Target, a bacterial DUF669 domain-containing protein: MNVRAVFPSPWISCDDLGNRKFELVIKAVTVEQVHDRQTNQKVNKMVVSFAEAKKRFIVNKTQAFALAALCGSDETEQWIGKRIALRAGKAHNGKPTIVVEAAAVQAPAVHLDNGESAQ

Starting nanobody binder, numbered sequentially along the chain: QVQLQESGGGLVQPGGSLRLSCAASGSDFPFDVMGWYRQDPGKGRELVALITIDGDPIYAGSVKGRFTISRDNAKNTVYLEMSSLKPEDTAVYYCNAVNELSGIDFEQFWGQGTQVTVSS

Structure prediction before any mutation:
């Protein structure tokens, strides 16, 4: 029994993504108070939820601007319904980070296919 | 084995209406998300509408106010009521169903598509 599988975080992590790319439809964009472990303070964070996944995405500044560019608007209301991709990557400092990318334009695939087409 | 079967496509004049249906077989439980995508000739496939198991809809901006998505969880069926149809709505419409798994994993299923043509 994996202890992390019993007590899952509500937040998407690079471990969730692994070596895969997940294509997801934005369901909601909210601002939520979350505890910042580094500063031990409650801070407001932009949070994106998706139609296909229970876990939600805490968005940093780089990711927010990438979403605005991919969705074609700085207004988060215009992001609802857009399909984007997430993958694990590295930040400038070498630490793991979630990379936001354009979704592929492909035919459907089956089982654990996060929007990529299989022919 | 999950199978999705679309119906209700066809030829309609501009301003007309159509109702798409998609029935799922091979699953004893309602899907977490069901919905519709379309593939426009010369473009990629795009979202039209999705609806969660709780009945919360999501629409593409181009169809908001003209299309209505609904679902019947007992029948494992999703519907798309299309009104005020325009030539740019011409596409193959694909049914989509999603089950959320652990982590951020999910599995999804697609129908084979139904043609909608809006032409004089």
């Amino acid at each position: 029994m994996n202890v992390r599988a019993v007590f899952p975080s509500p937040w998407i992590s690079c471990d969730d993504l692994g070596n895969r790319k997940f294509e997801l439809v934005i369901k909601a964009v909210t601002v939520e108070q979350v505890h910042d472990r580094q500063t031990n303070q409650k801070v407001n964070k932009m949070v994106v939820s998706f139609a296909e996944a229970k876990k939600r995405f805490i968005v940093n500044k780089t990711q927010a601007f990438a979403l605005a560019a991919l969705c074609g608007s700085d207004e988060t209301e215009q992001w609802i319904g857009k399909r984007i991709a997430l993958r694990a990557g590295k930040a400038h400092n070498g630490k793991p980070t979630i990379v936001v990318e354009a979704a592929a334009v492909q035919a459907p695939a089956v089982h654990l296919d996060n929007g990529e087409s299989a022919q | 084995q999950v199978q999705l079967q679309e119906s209700g496509g066809g030829l309609v004049q501009p301003g007309g209406s159509l109702r798409l249906s998609c029935a799922a077989s091979g699953s004893d439980f309602p899907f977490d998300v069901m919905g519709w995508y379309r593939q426009d000739p010369g473009k990629g496939r795009e979202l039209v509408a999705l609806i969660t198991i709780d009945g919360d809809p999501i629409y593409a901006g181009s169809v908001k106010g003209r299309f209505t998505i609904s679902r019947d969880n007992a029948k494992n069926t999703v519907y798309l009521e299309m009104s005020s149809l325009k030539p740019e709505d011409t596409a193959v419409y694909y049914c989509n169903a999603v089950n959320e798994l652990s982590g951020i994993d999910f599995e999804q299923f697609w129908g084979q598509g139904t043609q909608v043509t809006v032409s004089s």

All structures and outcomes here come from computer prediction, with nothing measured in a laboratory.

## Round 1: position 100

In comparison to the starting design, the binder carrying leucine in place of Glu100 shows a predicted gain in affinity. Both versions of this CDR3 residue rest against the target's Glu52, Ala53 and Lys54, and binder Leu47 now also reaches target Val25. Leucine probably helps by keeping the packing while removing a negative charge beside Glu52. The substitution is carried forward.

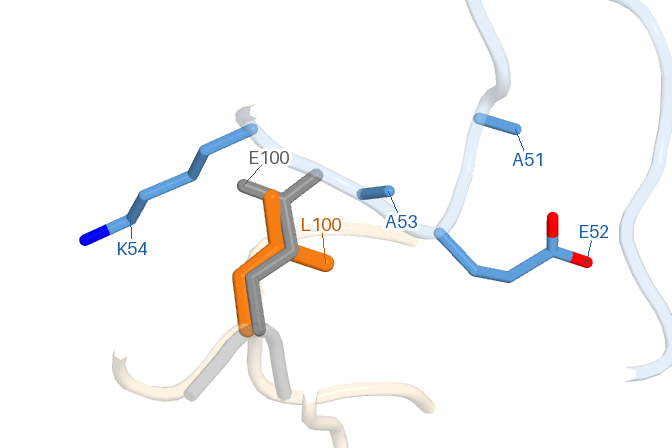
Leucine (orange) in place of Glu100 (gray), with target residues 51 to 54 (blue). Dashes in these pictures mark polar contacts in a single prediction; the discussion ignores those that don't recur across predictions.

## Round 2: position 106

Predicted effect on affinity of tryptophan in place of Phe106: strongly detrimental. The CDR3 phenylalanine lies against target Leu24 and Glu52, whereas tryptophan keeps only Glu52. The larger double ring seems to fit poorly, and a new hydrogen bond from binder Tyr37 to target Arg83 does not compensate. Phe106 stays.

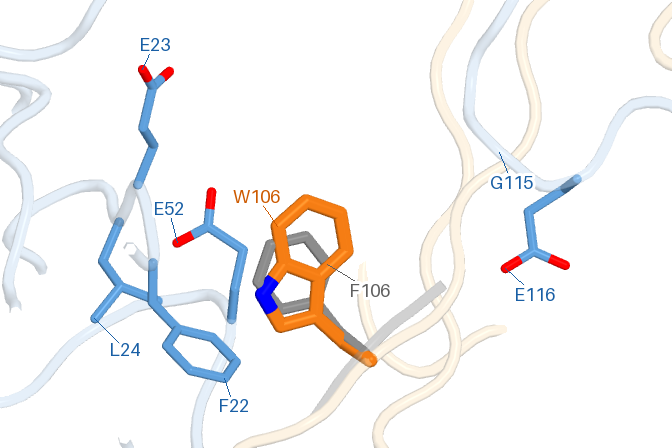
Tryptophan in place of Phe106, with target Phe22, Leu24 and Glu52.

## Round 3: positions 101 and 105

If proline in place of Leu101 and phenylalanine in place of Asp105 are applied to CDR3, predicted binding falls steeply. Leu101 only grazes target Lys54, while Asp105 forms a salt bridge with target Arg20. The variant cannot be placed reliably on the target. Either the lost charge or proline's constraint on the loop could be responsible, and neither substitution is kept.

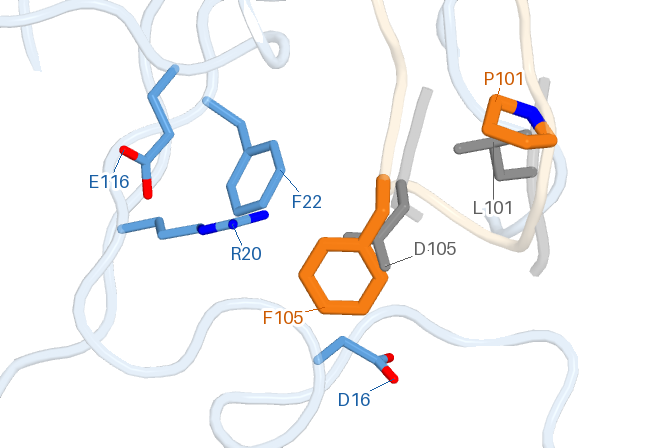
Proline in place of Leu101 and phenylalanine in place of Asp105, with target Asp16, Arg20 and Phe22.

## Round 4: position 103

As long as glutamate in place of Gly103 is included, the binder is expected to fall far short of the best design so far. Glycine skims target Asp16, Lys54 and Lys55; glutamate packs against both lysines and forms backbone hydrogen bonds with them. However, binder Leu100 loses target Ala53, and binder Ile104 loses target Leu17 and Lys55. A side chain here apparently unsettles its CDR3 neighbors, so glycine remains.

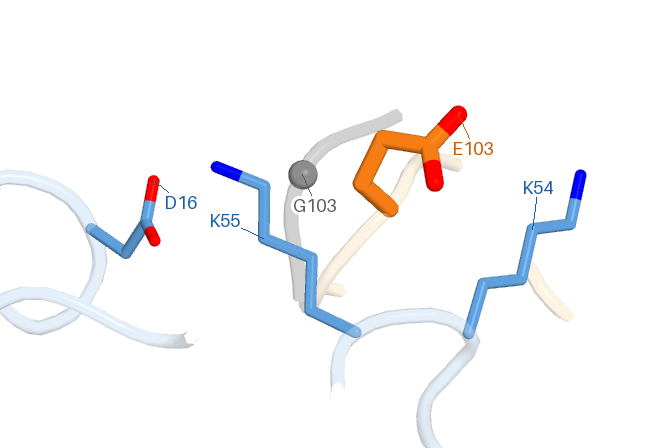
Glutamate in place of Gly103, with target Asp16, Lys54 and Lys55.

## Round 5: position 107

Once methionine is put in place of Glu107, the binder is predicted to hold the target about as tightly as the best design so far does. The CDR3 glutamate merely brushes target Glu116, and methionine finds no lasting partner, suggesting that this side chain contributes little. Glu107 is retained.

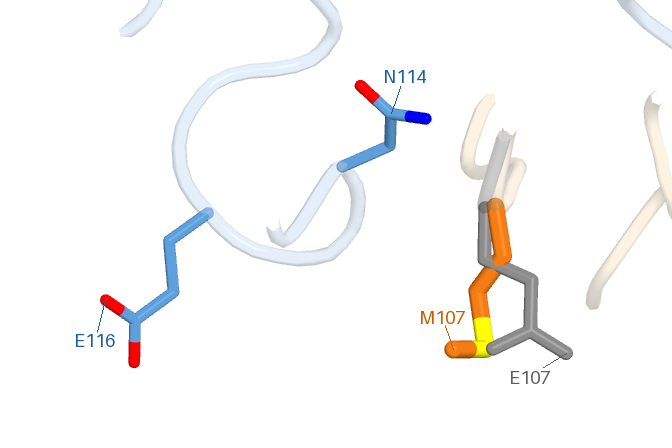
Methionine in place of Glu107, with target Asn114 and Glu116.

## Round 6: positions 106 and 109

With tryptophan in place of Phe106 and isoleucine in place of Phe109, the modelled grip is much looser than before. Position 106 again loses target Leu24, and neither residue at 109 touches the target consistently. Binder Arg45 gains a backbone hydrogen bond with target Gln106. Tryptophan alone suffices for a large loss, so isoleucine's effect is unclear. Both are dropped.

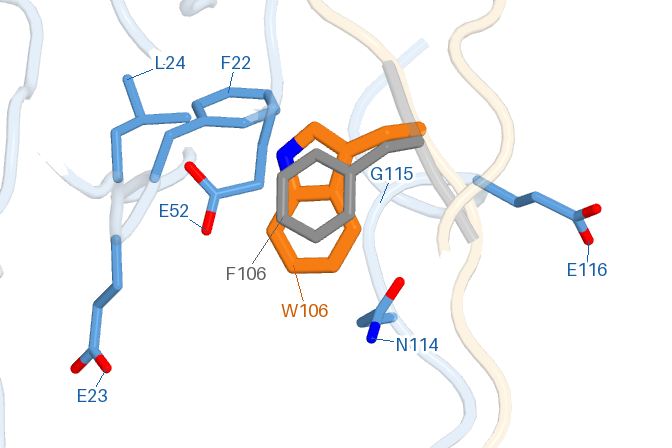
Tryptophan in place of Phe106, with target Leu24, Glu52 and residues 114 to 116.

## Round 7: positions 104 and 105

Compared with the best design so far, the binder carrying valine in place of Ile104 and glutamate in place of Asp105 shows higher predicted affinity. Valine keeps the target's Ile12, Asp16 and Phe22, trading Leu17 and Lys55 for Ala53. Glutamate preserves the salt bridge to target Arg20 and adds packing against Phe22.

Binder Leu101 also gains a backbone hydrogen bond to target Lys54, and binder Gly103 pairs with the backbones of Lys54 and Lys55. A smaller hydrophobic residue and a longer acid may together seat the loop better, though their shares cannot be separated. Both are carried forward.

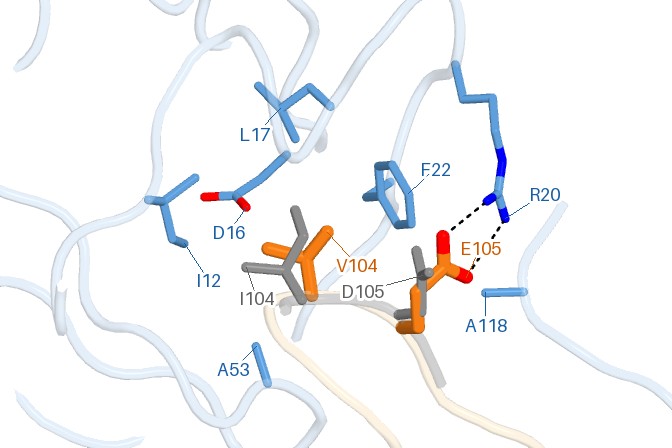
Valine in place of Ile104 and glutamate in place of Asp105, with target Ile12, Asp16, Arg20, Phe22 and Ala53.

## Round 8: position 101

Expected effect on affinity of aspartate in place of Leu101: detrimental. The backbone hydrogen bond to target Lys54 gives way to a glancing contact. Aspartate makes no salt bridge with that lysine, so it may bring the cost of a charge without the reward. Leu101 stays.

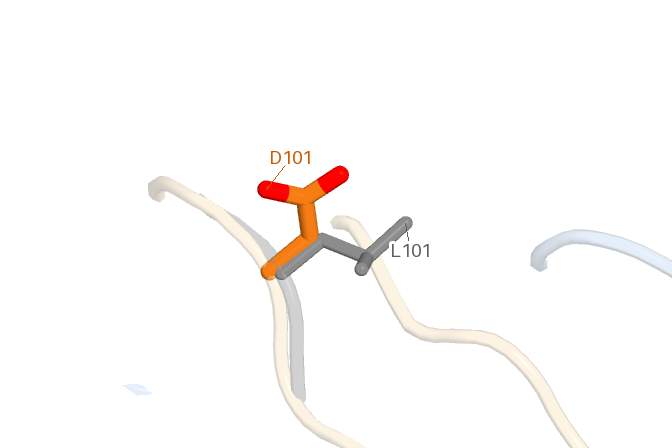
Aspartate in place of Leu101, with no target residue near enough to be drawn.

## Round 9: position 106

If leucine is put in place of Phe106, computed binding drops sharply. In the best design so far, Phe106 contacts target Leu24, Glu52 and Ala118, and forms a backbone hydrogen bond with Ala118. Leucine retains only Glu52, and binder Glu105 loses target Phe22, although binder Tyr37 gains target Arg83. Hydrophobicity alone seems insufficient without the ring's shape, and leucine is discarded.

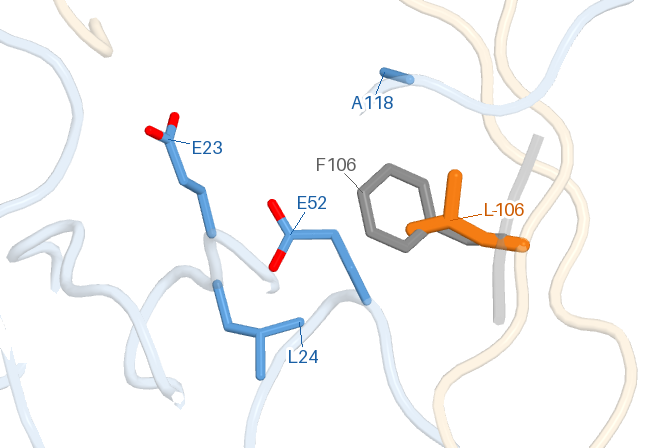
Leucine in place of Phe106, with target Leu24, Glu52 and Ala118.

## Round 10: position 50

With serine in place of Leu50, the binder is predicted to underperform the best design so far by a wide margin. This CDR2 leucine covers Val25 on a target strand, and with serine no dependable binding arrangement emerges. A small polar group probably cannot supply the needed nonpolar surface. Serine is not adopted.

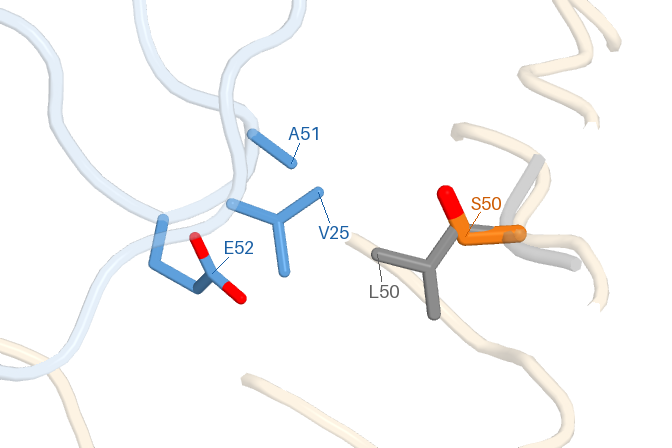
Serine in place of Leu50, with target Val25, Ala51 and Glu52.

## Round 11: positions 106 and 108

Once leucine stands in place of Phe106 and serine in place of Gln108, the binder is expected to grip far more loosely. Position 106 again keeps only target Glu52, and position 108 loses its backbone hydrogen bond with target Glu116. The binder shifts, its Tyr37 and Arg45 gaining contact with target Arg83 and Pro108, respectively. Leucine alone could explain the loss, leaving serine's role uncertain. Neither is kept.

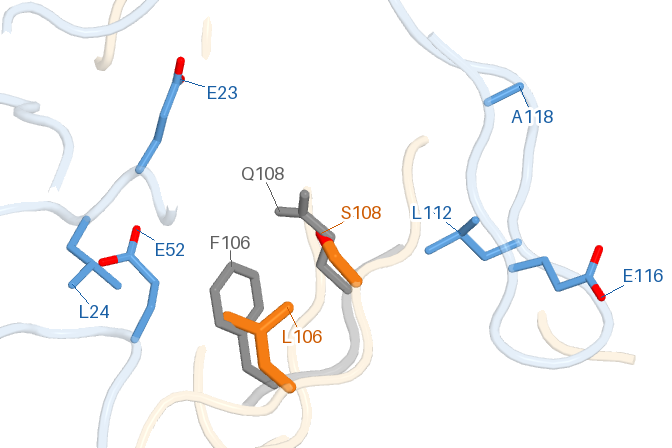
Leucine in place of Phe106 and serine in place of Gln108, with target Leu24, Glu52, Glu116 and Ala118.

## Round 12: position 103

With valine in place of Gly103, the predicted grip is much weaker than before. Glycine's backbone bonds to target Lys54 and Lys55, whereas the valine variant has no trustworthy placement. Together with round 4, this suggests that the loop needs glycine's small size or backbone freedom. Gly103 remains.

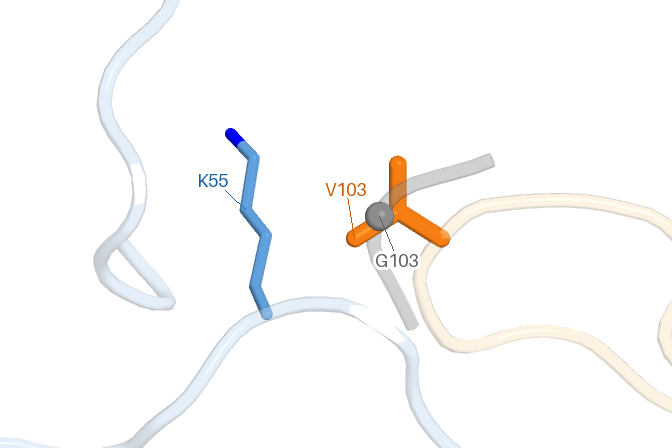
Valine in place of Gly103, with target Lys55.

## Round 13: position 106

Relative to the best design so far, the binder carrying tyrosine in place of Phe106 shows essentially unchanged predicted affinity. Tyrosine preserves the packing against target Leu24, Glu52 and Ala118. It lacks the backbone bond with Ala118 but hydrogen-bonds to the backbone of target Glu23. A six-membered aromatic ring appears to be what fits. With no clear gain, Phe106 stays.

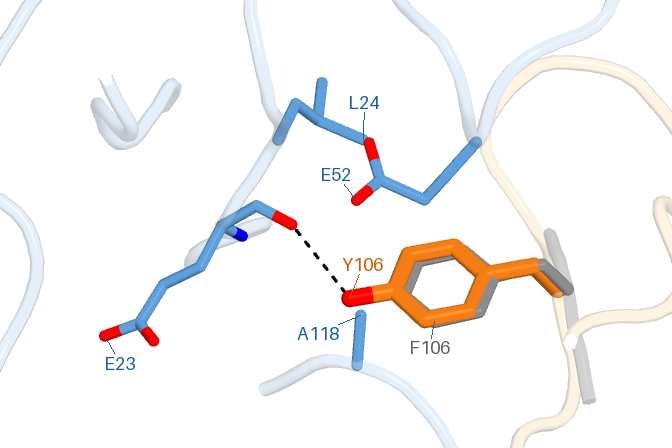
Tyrosine in place of Phe106, with target Glu23, Leu24, Glu52 and Ala118.

## Round 14: position 58

Predicted effect on affinity of valine in place of Ile58: markedly detrimental. Both residues at this CDR2 position touch target Lys27, so the local contacts do not explain the loss. Elsewhere, binder Phe106 loses target Leu24, which may reflect a subtle change in seating. Ile58 is retained.

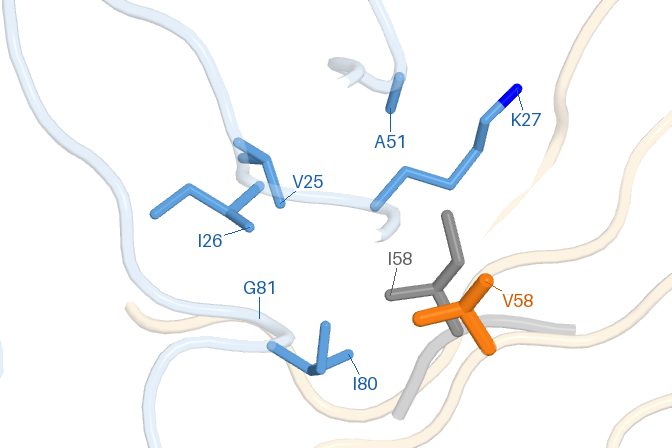
Valine in place of Ile58, with target Val25, Ile26 and Lys27.

## Round 15: position 100

If isoleucine is put in place of Leu100, modelled binding stays about level. Both pack against target Glu52, Ala53 and Lys54, consistent with a site that accepts either nonpolar shape. Binder Val2 gains a backbone hydrogen bond to target Asn114, while binder Leu101 loses its bond to Lys54, so that bond alone may not explain round 8. Leu100 stays.

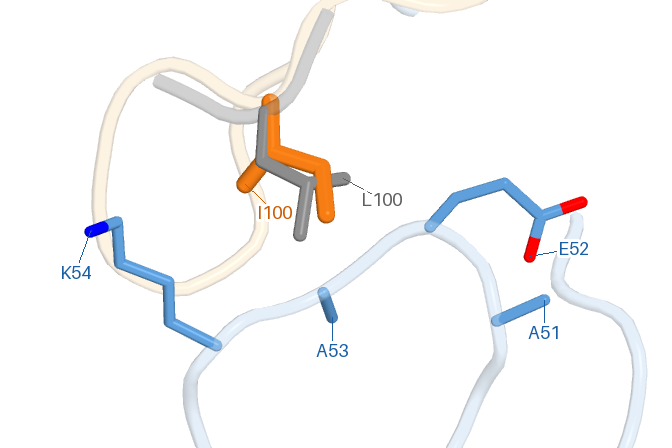
Isoleucine in place of Leu100, with target residues 51 to 54.

## Round 16: position 50

As long as tyrosine in place of Leu50 is included, the binder is predicted to outbind the best design so far. Tyrosine keeps target Val25, extends to Ala51 and Glu52, and hydrogen-bonds to Glu52. Binder Tyr37 also gains target Arg83. The ring plausibly supplies the nonpolar cover that serine lacks, while its hydroxyl suits the neighboring acid. Tyr50 is carried forward.

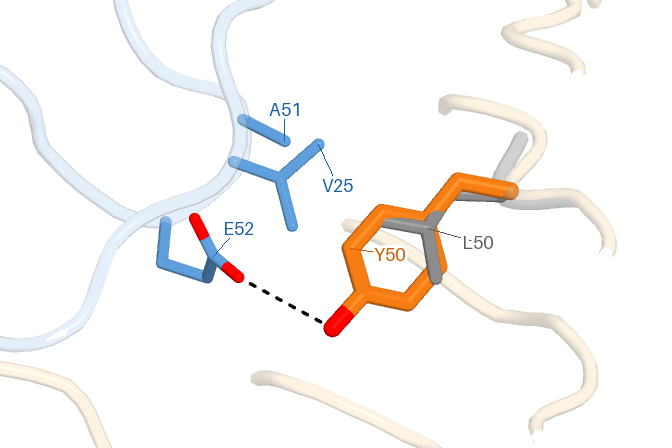
Tyrosine in place of Leu50, with target Val25, Ala51 and Glu52.

## Round 17: positions 101 and 106

Once alanine is put in place of Leu101 and methionine in place of Phe106, the binder is expected to hold the target far more loosely. The original residues engage target Lys54, Leu24, Glu52 and Ala118, but the variant yields no reliable complex. Losing the ring is a plausible cause, although neither substitution is tested alone. Both are dropped.

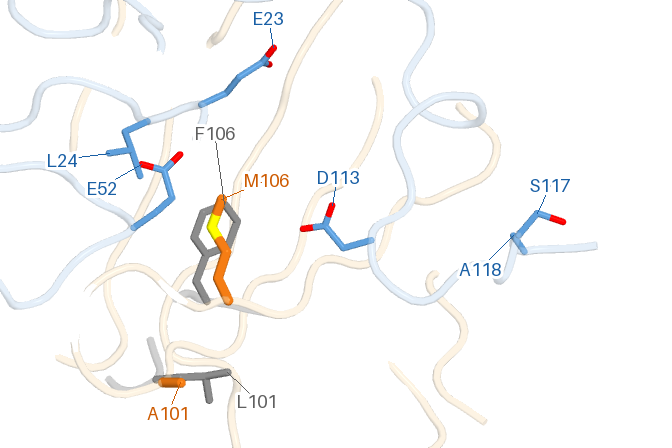
Alanine in place of Leu101 and methionine in place of Phe106, with target Leu24, Glu52 and Ala118.

## The resulting design

The best design overall comes from round 16 and carries Tyr50, Leu100, Val104 and Glu105. Its interface is modelled with confidence, and its predicted binding is far stronger than the starting design's.

Final sequence: QVQLQESGGGLVQPGGSLRLSCAASGSDFPFDVMGWYRQDPGKGRELVAYITIDGDPIYAGSVKGRFTISRDNAKNTVYLEMSSLKPEDTAVYYCNAVNLLSGVEFEQFWGQGTQVTVSS

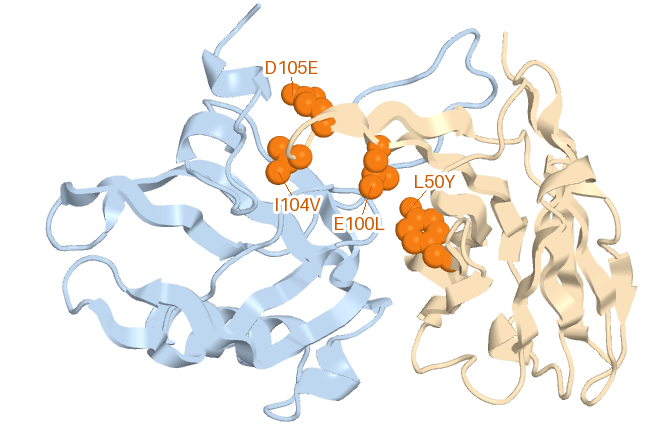
The final complex, with the target pale blue, the binder pale orange and the substituted side chains as orange spheres.

## What this target wants

The predictions favor an interface carried by CDR3, with support from CDR2. In CDR3 they favor phenylalanine or tyrosine at 106 against target Leu24 and Glu52, leucine or isoleucine at 100 over target residues 52 to 54, leucine at 101, and glycine at 103 beside target Lys54 and Lys55. Valine at 104 and glutamate at 105 are favored as a pair, packing against target Phe22 while the acid meets Arg20. In CDR2, they favor tyrosine at 50, spanning target Val25 and Glu52, and isoleucine at 58 against Lys27.

They disfavor tryptophan or leucine at 106, acids at 100 or 101, glutamate or valine at 103, serine at 50 and valine at 58. An added hydrogen bond seems of little value when it comes at the expense of the surrounding packing.